Single changes in a nanobody against TusB

The target was the sulfurtransferase complex subunit TusB from Alteromonas: MLILITHPHLSSADKSLLSATIKQSTFVAVVCIGDGVYAPMLNHALFEALLTSTTGNIELCALKDDMATRGANSVQGIKPISNQDFAVLSSAHQQWVTL

The starting binder was a 124-residue nanobody, numbered sequentially here: QVQLVESGGGLVQTGDSLRLSCAASGRTSIIFAMGWFRQAPGKERELVAAISLSDGSIYYADFAKGRFTISRDNAKNMLYLRMSSLKPEDTAVYYCAASIFISIRRGPQNYLYWGQGTQVTVSS

Co-folded model of the target and the binder:
């Protein structure tokens, strides 16, 4: 499952959908793109909870070009990835959800 | 899909060296990491070593450090594990595994593709 975060703020509905999608998926990549690259910093508690989950198959990423264009700082546990890496991730997952 | 085929296992003596190979085929462009796991009788599958295909970073389990070397030939889609100073406690089935996660992961649940395994037996 590929989960795209495109907005800096996550509503309670967004957080519920994220949680439900993770529970129903074997492998999850969460990728922050566009303005979504601010989301890890602005939703710190959520992203820390995801990083510390030992039962989930979850990877947290952000597009490094989108971070650089916006001056967004790195957040520990969020892997900066290239556009090429993102293209490969999108081909590796059969289903997408955009938040 | 990705197919992984291990080879190079066998019976060796304590102190010997052995090189395992893993041939990857199919949709290998979707793989970000590869690793070697092992499973001794009555034990759970455990990570031996892993390599990132994106940046070349390497992780070794504590028991493997200084004795085992993981490497990859990108042009041939081959993964290797060179094992030296082998001990009887290294006796196990060794598995090649591949992950679609960019970061190296340590649990068998994090690896989507698996080979059939190759037996390594180290006699005293």
């Amino acid at each position: 499952m590929l989960i795209l975060i495109t907005h800096p703020h996550l509503s309670s509905a967004d957080k519920s959908l994220l949680s439900a999608t993770i529970k129903q998926s074997t492998f999850v990549a969460v990728v922050c793109i566009g303005d979504g690259v601010y989301a890890p910093m602005l939703n710190h508690a959520l992203f820390e909870a995801l990083l510390t989950s030992t039962t989930g198959n979850i990877e947290l990423c952000a597009l490094k070009d989108d971070m650089a264009t916006r001056g967004a700082n790195s957040v520990q546990g969020i892997k900066p990835i290239s556009n090429q890496d993102f293209a490969v991730l999108s081909s590796a997952h059969q289903q997408w959800v955009t938040l | 899909q990705v197919q992984l085929v291990e080879s190079g296992g066998g019976l060796v003596q304590t102190g010997d060296s052995l090189r395992l190979s893993c041939a990857a085929s199919g949709r290998t462009s979707i793989i970000f990491a590869m690793g070697w796991f092992r499973q001794a009788p009555g034990k759970e599958r455990e990570l031996v070593a892993a390599i990132s295909l994106s940046d070349g970073s390497i992780y070794y389990a504590d028991f493997a450090k200084g004795r085992f070397t993981i490497s990859r030939d990108n042009a041939k889609n081959m993964l290797y594990l060179r094992m030296s100073s082998l001990k009887p406690e290294d006796t196990a089935v060794y598995y090649c595994a591949a992950s679609i996660f960019i970061s190296i992961r340590r649990g068998p649940q994090n690896y989507l593709y698996w080979g059939q395994g190759t037996q390594v037996t180290v006699s005293s």

The site comprised target strand residues around Phe27, Asn57 to Glu59, Lys79 and Ile81, a helix spanning Asp85 to Ala92, and the following loop. The binder's CDR1 lay against the helix, while CDR3 mainly met the strands. All structures and shifts in binding described here were computed, and none was checked by measurement. Each mutant carried one change to the baseline, the best design so far.

Changing binder leucine 112 to glutamine produced predicted binding equivalent to the baseline's. Both side chains rested against target Phe27, suggesting that this contact tolerated a polar tip. Binder Gln109 and Asn110 lost their hydrogen bonds to target Asn57, and Asn110 found the backbone of target Gly56. Leucine was retained.

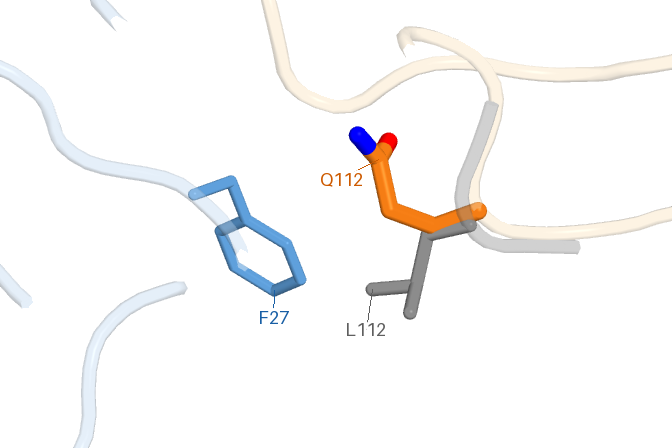
Leucine 112 to glutamine beside target Phe27, with the old side chain gray, the new one orange and target residues blue. Here and below, any dashes link polar atoms that lie close in one sampled model; a bond that most other predictions lack is treated as absent in the text.

Carrying phenylalanine 32 to tyrosine, the binder was predicted to be far weaker than the baseline. Phenylalanine had lain against Asp85, Val88 and Leu89 of the target helix, and the mutant could not be placed reliably. The added hydroxyl may have been too bulky or too polar for this largely greasy patch.

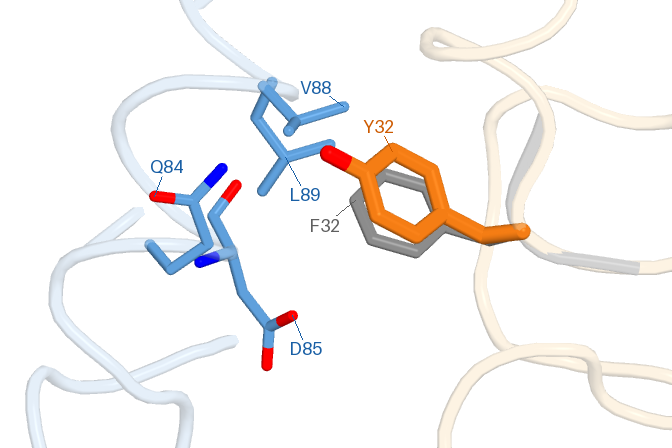
Phenylalanine 32 to tyrosine, laid onto the earlier pose, with target Gln84, Asp85, Val88 and Leu89.

Once phenylalanine 32 was changed to isoleucine, the modelled binder gripped more tightly than the baseline. Isoleucine kept target Val88 and Leu89 but left Asp85, which now accepted a hydrogen bond from binder Ser54 in CDR2. Binder Ile30 also settled against target Ser91. A smaller hydrophobic side chain probably let the neighboring loops fit the helix better. This mutant became the baseline.

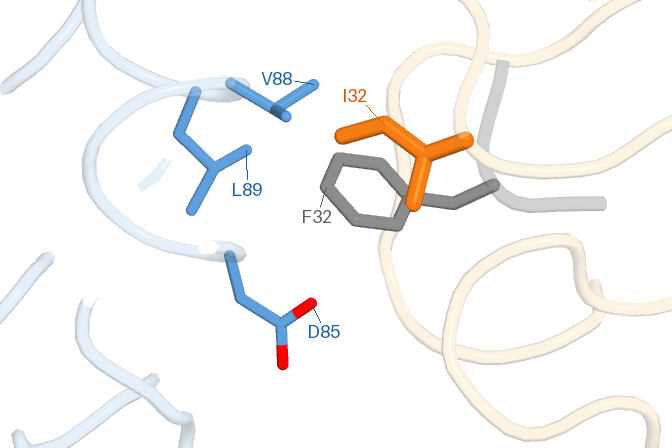
Phenylalanine 32 to isoleucine, with target Asp85, Val88 and Leu89.

For asparagine 110 to glutamine, the computed verdict was unfavorable. Asparagine had hydrogen-bonded to target Asn57, whereas glutamine only grazed Asn57 and Ile58. Binder Ile100 and Phe101 gained contacts with target His93, but binder Arg27 and Arg105 lost their hydrogen bonds to the target backbone. The extra methylene presumably put the amide out of register.

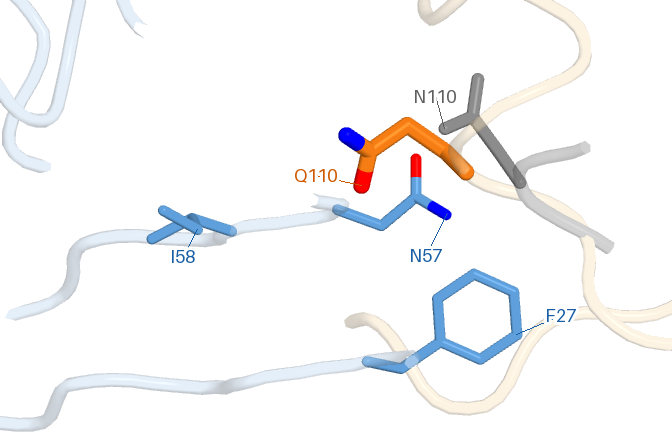
Asparagine 110 to glutamine, with target Phe27, Asn57 and Ile58.

The leucine 112 to phenylalanine mutant was predicted to perform far worse than the baseline. Leucine's contact with target Phe27 gave way to a complex with no dependable arrangement. Aromatic rings often pair well, but this spot may have lacked room for a broad, rigid side chain.

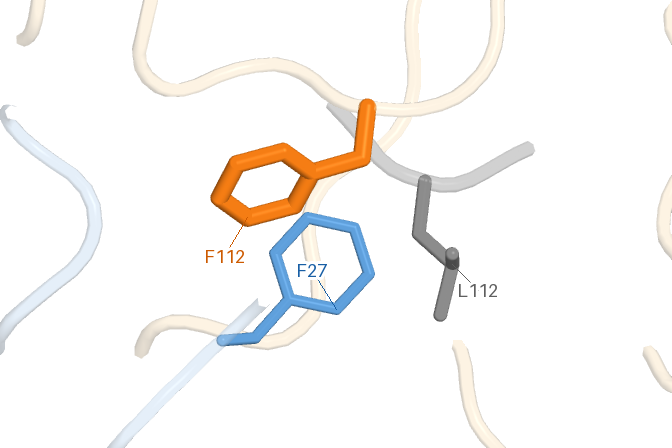
Leucine 112 to phenylalanine beside target Phe27.

With glutamine 109 changed to serine, the binder was expected to underperform the baseline. Serine preserved the backbone hydrogen bond to target Asn57 and added one from its side chain. The contacts therefore did not explain the decline, and an extra hydrogen bond was no guarantee of improvement.

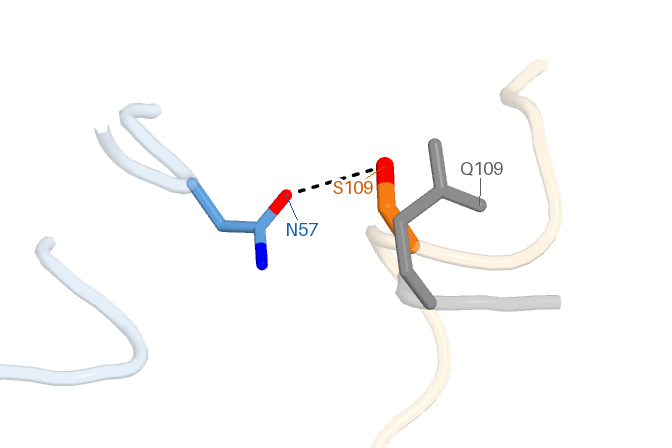
Glutamine 109 to serine beside target Asn57.

Changing serine 29 to aspartate produced looser predicted binding than the baseline's. Serine had only brushed target Val88, and aspartate made no lasting contact. Nearby, binder Arg27 lost its hydrogen bond to the backbone of target Ser91. The new negative charge may have distracted that arginine or reshaped CDR1.

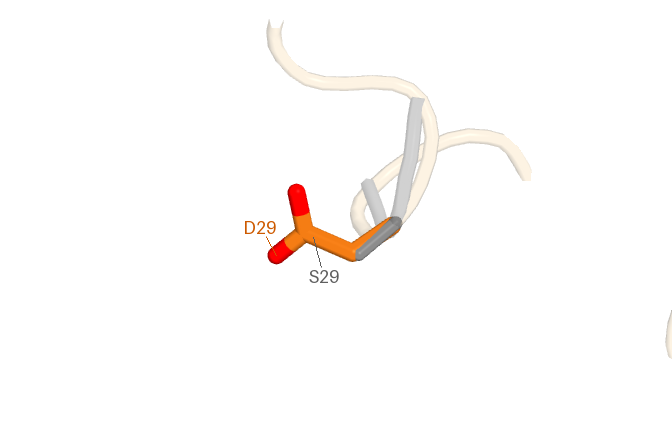
Serine 29 to aspartate, with the old binder laid onto the new pose and no target residue near enough to draw.

Carrying isoleucine 100 to methionine, the binder was computed to be about as strong as the baseline. Isoleucine had touched target Phe27 and Ala92, while methionine touched Phe27 and His93. Binder Arg106 gained a salt bridge to target Glu59 and binder Ser54 a backbone hydrogen bond to target Gln84, but CDR1 let go of target Ser91. Gains and losses apparently balanced, and isoleucine stayed.

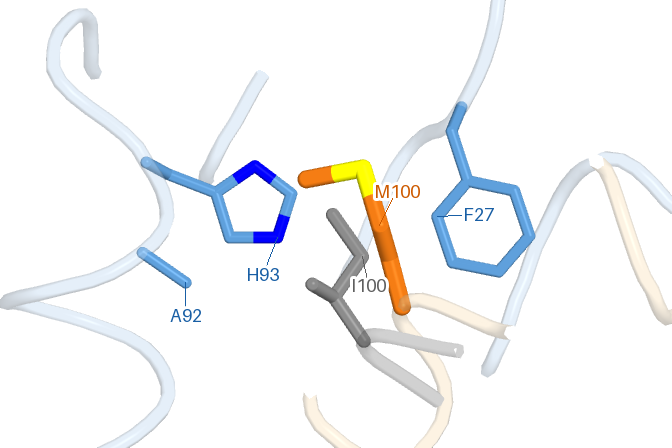
Isoleucine 100 to methionine, with target Phe27, Ala92 and His93.

Once phenylalanine 101 was changed to isoleucine, the predicted grip was far looser than the baseline's. The ring had spanned target Phe27, Asn57, Ile58 and Glu59, and without it no credible binding geometry emerged. A shorter, branched side chain probably could not cover that surface, despite being hydrophobic.

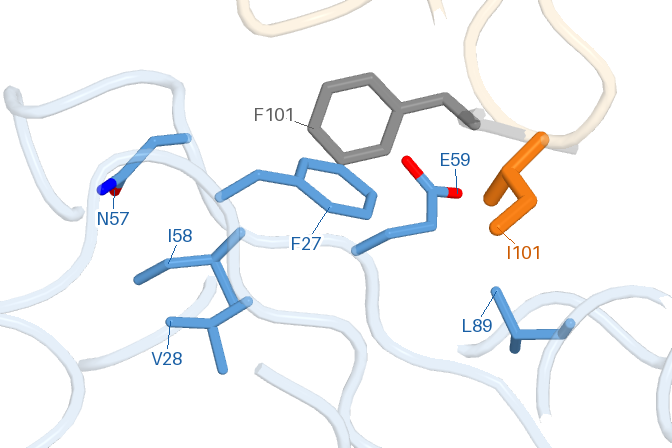
Phenylalanine 101 to isoleucine, with target Phe27, Val28, Asn57, Ile58, Glu59 and Leu89.

For arginine 105 to leucine, the predicted effect on binding was unfavorable. Arginine had donated a hydrogen bond to the backbone of target Ile58, which leucine's side chain cannot do, and leucine found no stable contact of its own. A new contact between binder Phe101 and target Val28 evidently did not compensate.

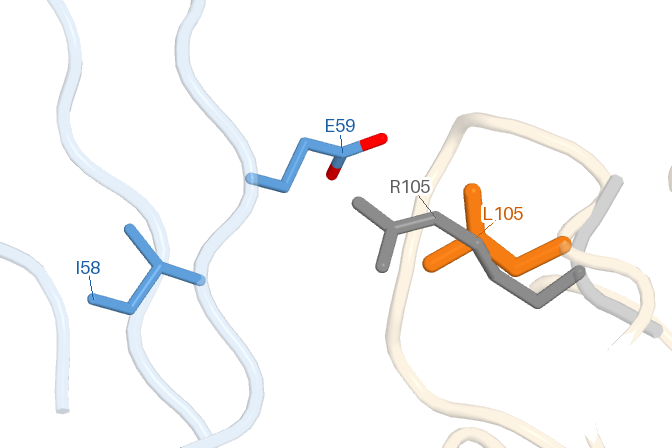
Arginine 105 to leucine, with target Ile58 and Glu59.

Against the target, the serine 103 to lysine mutant fared worse than the baseline in the prediction. Serine had hydrogen-bonded to target Glu59 through both backbone and hydroxyl. Lysine kept only the backbone bond and formed no salt bridge. A short donor seemed to suit this position better than a long cation, which nearby target Lys79 may also have repelled.

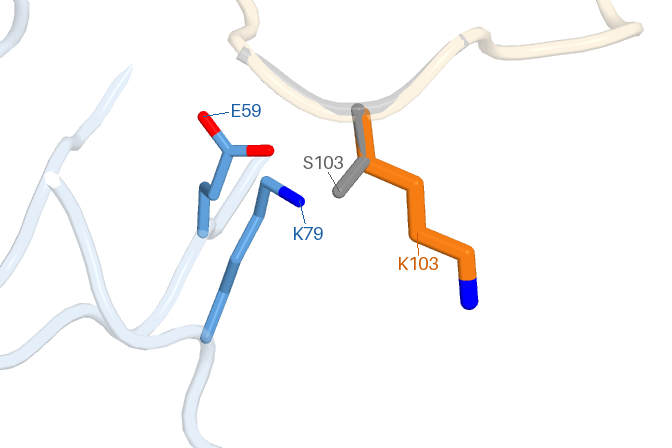
Serine 103 to lysine, with target Glu59 and Lys79.

With asparagine 110 changed to lysine, the binder was predicted to fall far below the baseline. Asparagine had bonded to target Asn57, whereas the mutant yielded no trustworthy placement. Together with the glutamine result, this suggested that the position needed asparagine's short reach.

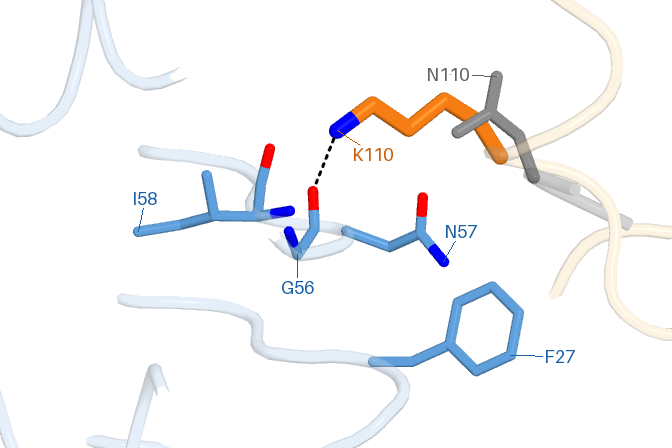
Asparagine 110 to lysine, with target Phe27, Gly56, Asn57 and Ile58.

Changing isoleucine 100 to phenylalanine produced far looser computed binding than the baseline's. The ring gave up isoleucine's contacts with target Phe27 and Ala92 and only skimmed Leu89 and His93. CDR1 also lost its hold on target Ser91. A space that accepted flexible methionine apparently could not seat a rigid ring.

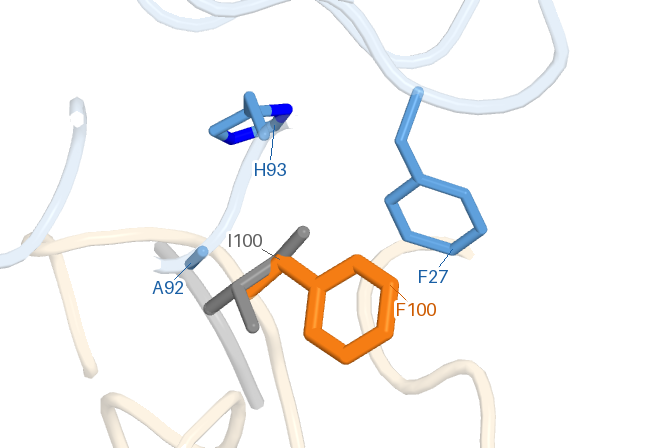
Isoleucine 100 to phenylalanine, with target Phe27, Ala92 and His93.

Carrying arginine 27 to serine, the binder was predicted to be weaker than the baseline. Arginine had reached the backbone of target Ser91, and serine was probably too short to do so. Binder Ile30 also left Ser91, and binder Arg105 lost its bond to target Ile58. New contacts with target Val28, Ala92 and His93 did not appear to make up the difference.

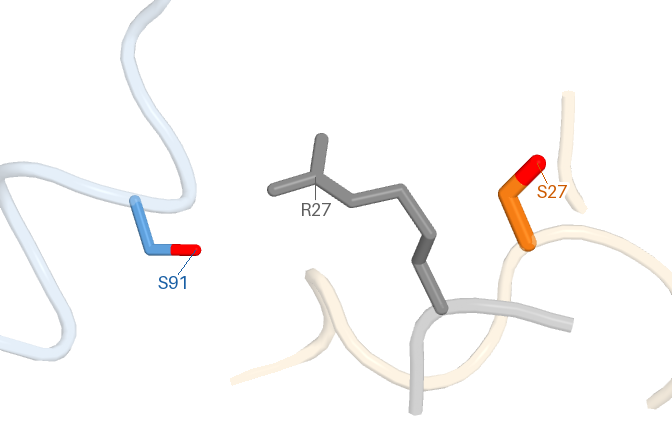
Arginine 27 to serine beside target Ser91.

Once leucine 112 was changed to lysine, the binder was expected to hold the target more tightly than the baseline. Lysine still lay against target Phe27. Binder Ile100 gained a backbone hydrogen bond to target His93 and binder Arg105 a salt bridge to target Glu59, while binder Phe101 lost touch with target Ile58. Lysine's slender chain and positive tip may have suited the aromatic ring better than neutral glutamine or bulky phenylalanine, though the benefit could have been indirect. This mutant became the baseline.

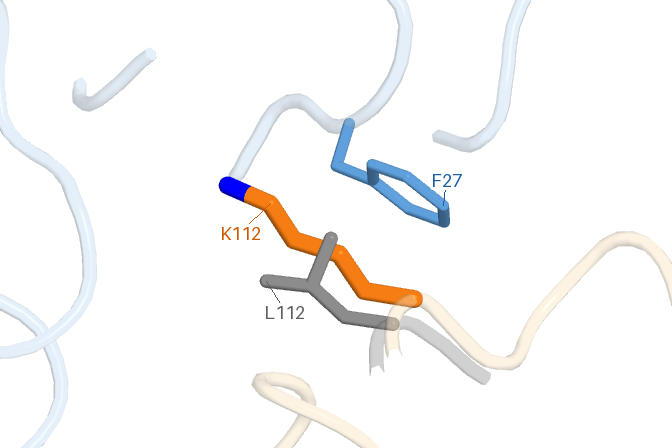
Leucine 112 to lysine beside target Phe27.

For phenylalanine 101 to valine, the computed verdict was strongly unfavorable. Of the ring's target partners Phe27, Asn57 and Glu59, valine kept only Glu59. Binder Ile100 lost target His93, and the salt bridge from binder Arg105 disappeared. As with isoleucine here, a smaller side chain seemed unable to anchor CDR3.

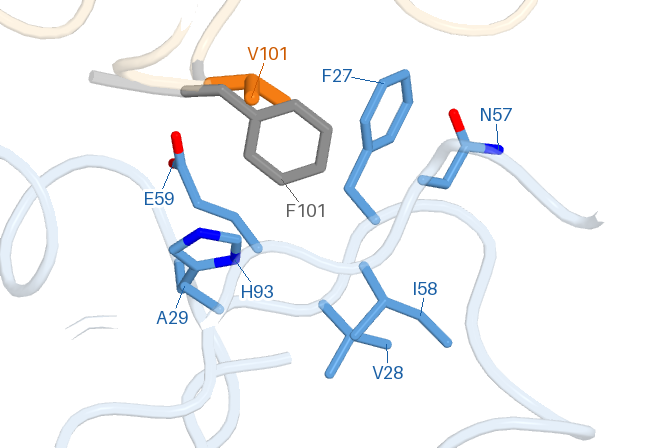
Phenylalanine 101 to valine, with target Phe27, Val28, Ala29, Asn57, Ile58, Glu59 and His93.

The isoleucine 100 to glutamate mutant performed far worse than the baseline in the model. Glutamate kept the backbone hydrogen bond to target His93 but lost isoleucine's packing against Phe27, Ala92 and His93. The salt bridge between binder Arg105 and target Glu59 also went. A carboxylate was probably a poor match for this mostly nonpolar spot.

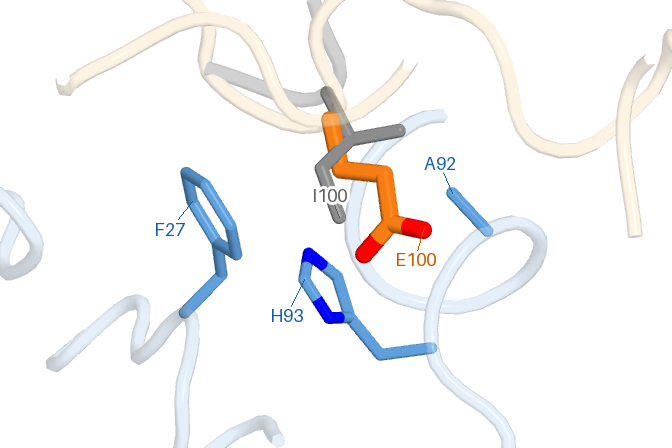
Isoleucine 100 to glutamate, with target Phe27, Ala92 and His93.

The best design combined phenylalanine 32 to isoleucine with leucine 112 to lysine. It was predicted to bind far better than the starting nanobody, with moderate confidence in the modelled interface.

Its sequence was: QVQLVESGGGLVQTGDSLRLSCAASGRTSIIIAMGWFRQAPGKERELVAAISLSDGSIYYADFAKGRFTISRDNAKNMLYLRMSSLKPEDTAVYYCAASIFISIRRGPQNYKYWGQGTQVTVSS

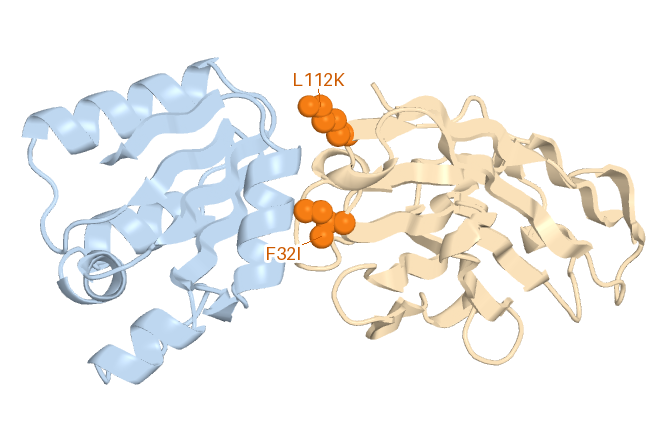
The whole final complex, with the target pale blue, the binder pale orange and the side chains that differ from the start as orange spheres.

Along the target helix, the predictions favored a compact hydrophobic residue at binder position 32 against Val88 and Leu89, and the long reach of binder Arg27 to the Ser91 backbone. Around target Phe27, they favored an aromatic ring at binder position 101, isoleucine or methionine at 100, and lysine at 112. Along target Asn57 to Glu59, they favored keeping binder Ser103, Arg105, Gln109 and Asn110 with their hydrogen bonds. Binder Ile102 also lay in this part of the interface but was never varied. The changes to avoid, by these predictions, were tyrosine at 32, phenylalanine at 100 or 112, smaller branched residues at 101, longer side chains at 103 or 110, and acids at 29 or 100.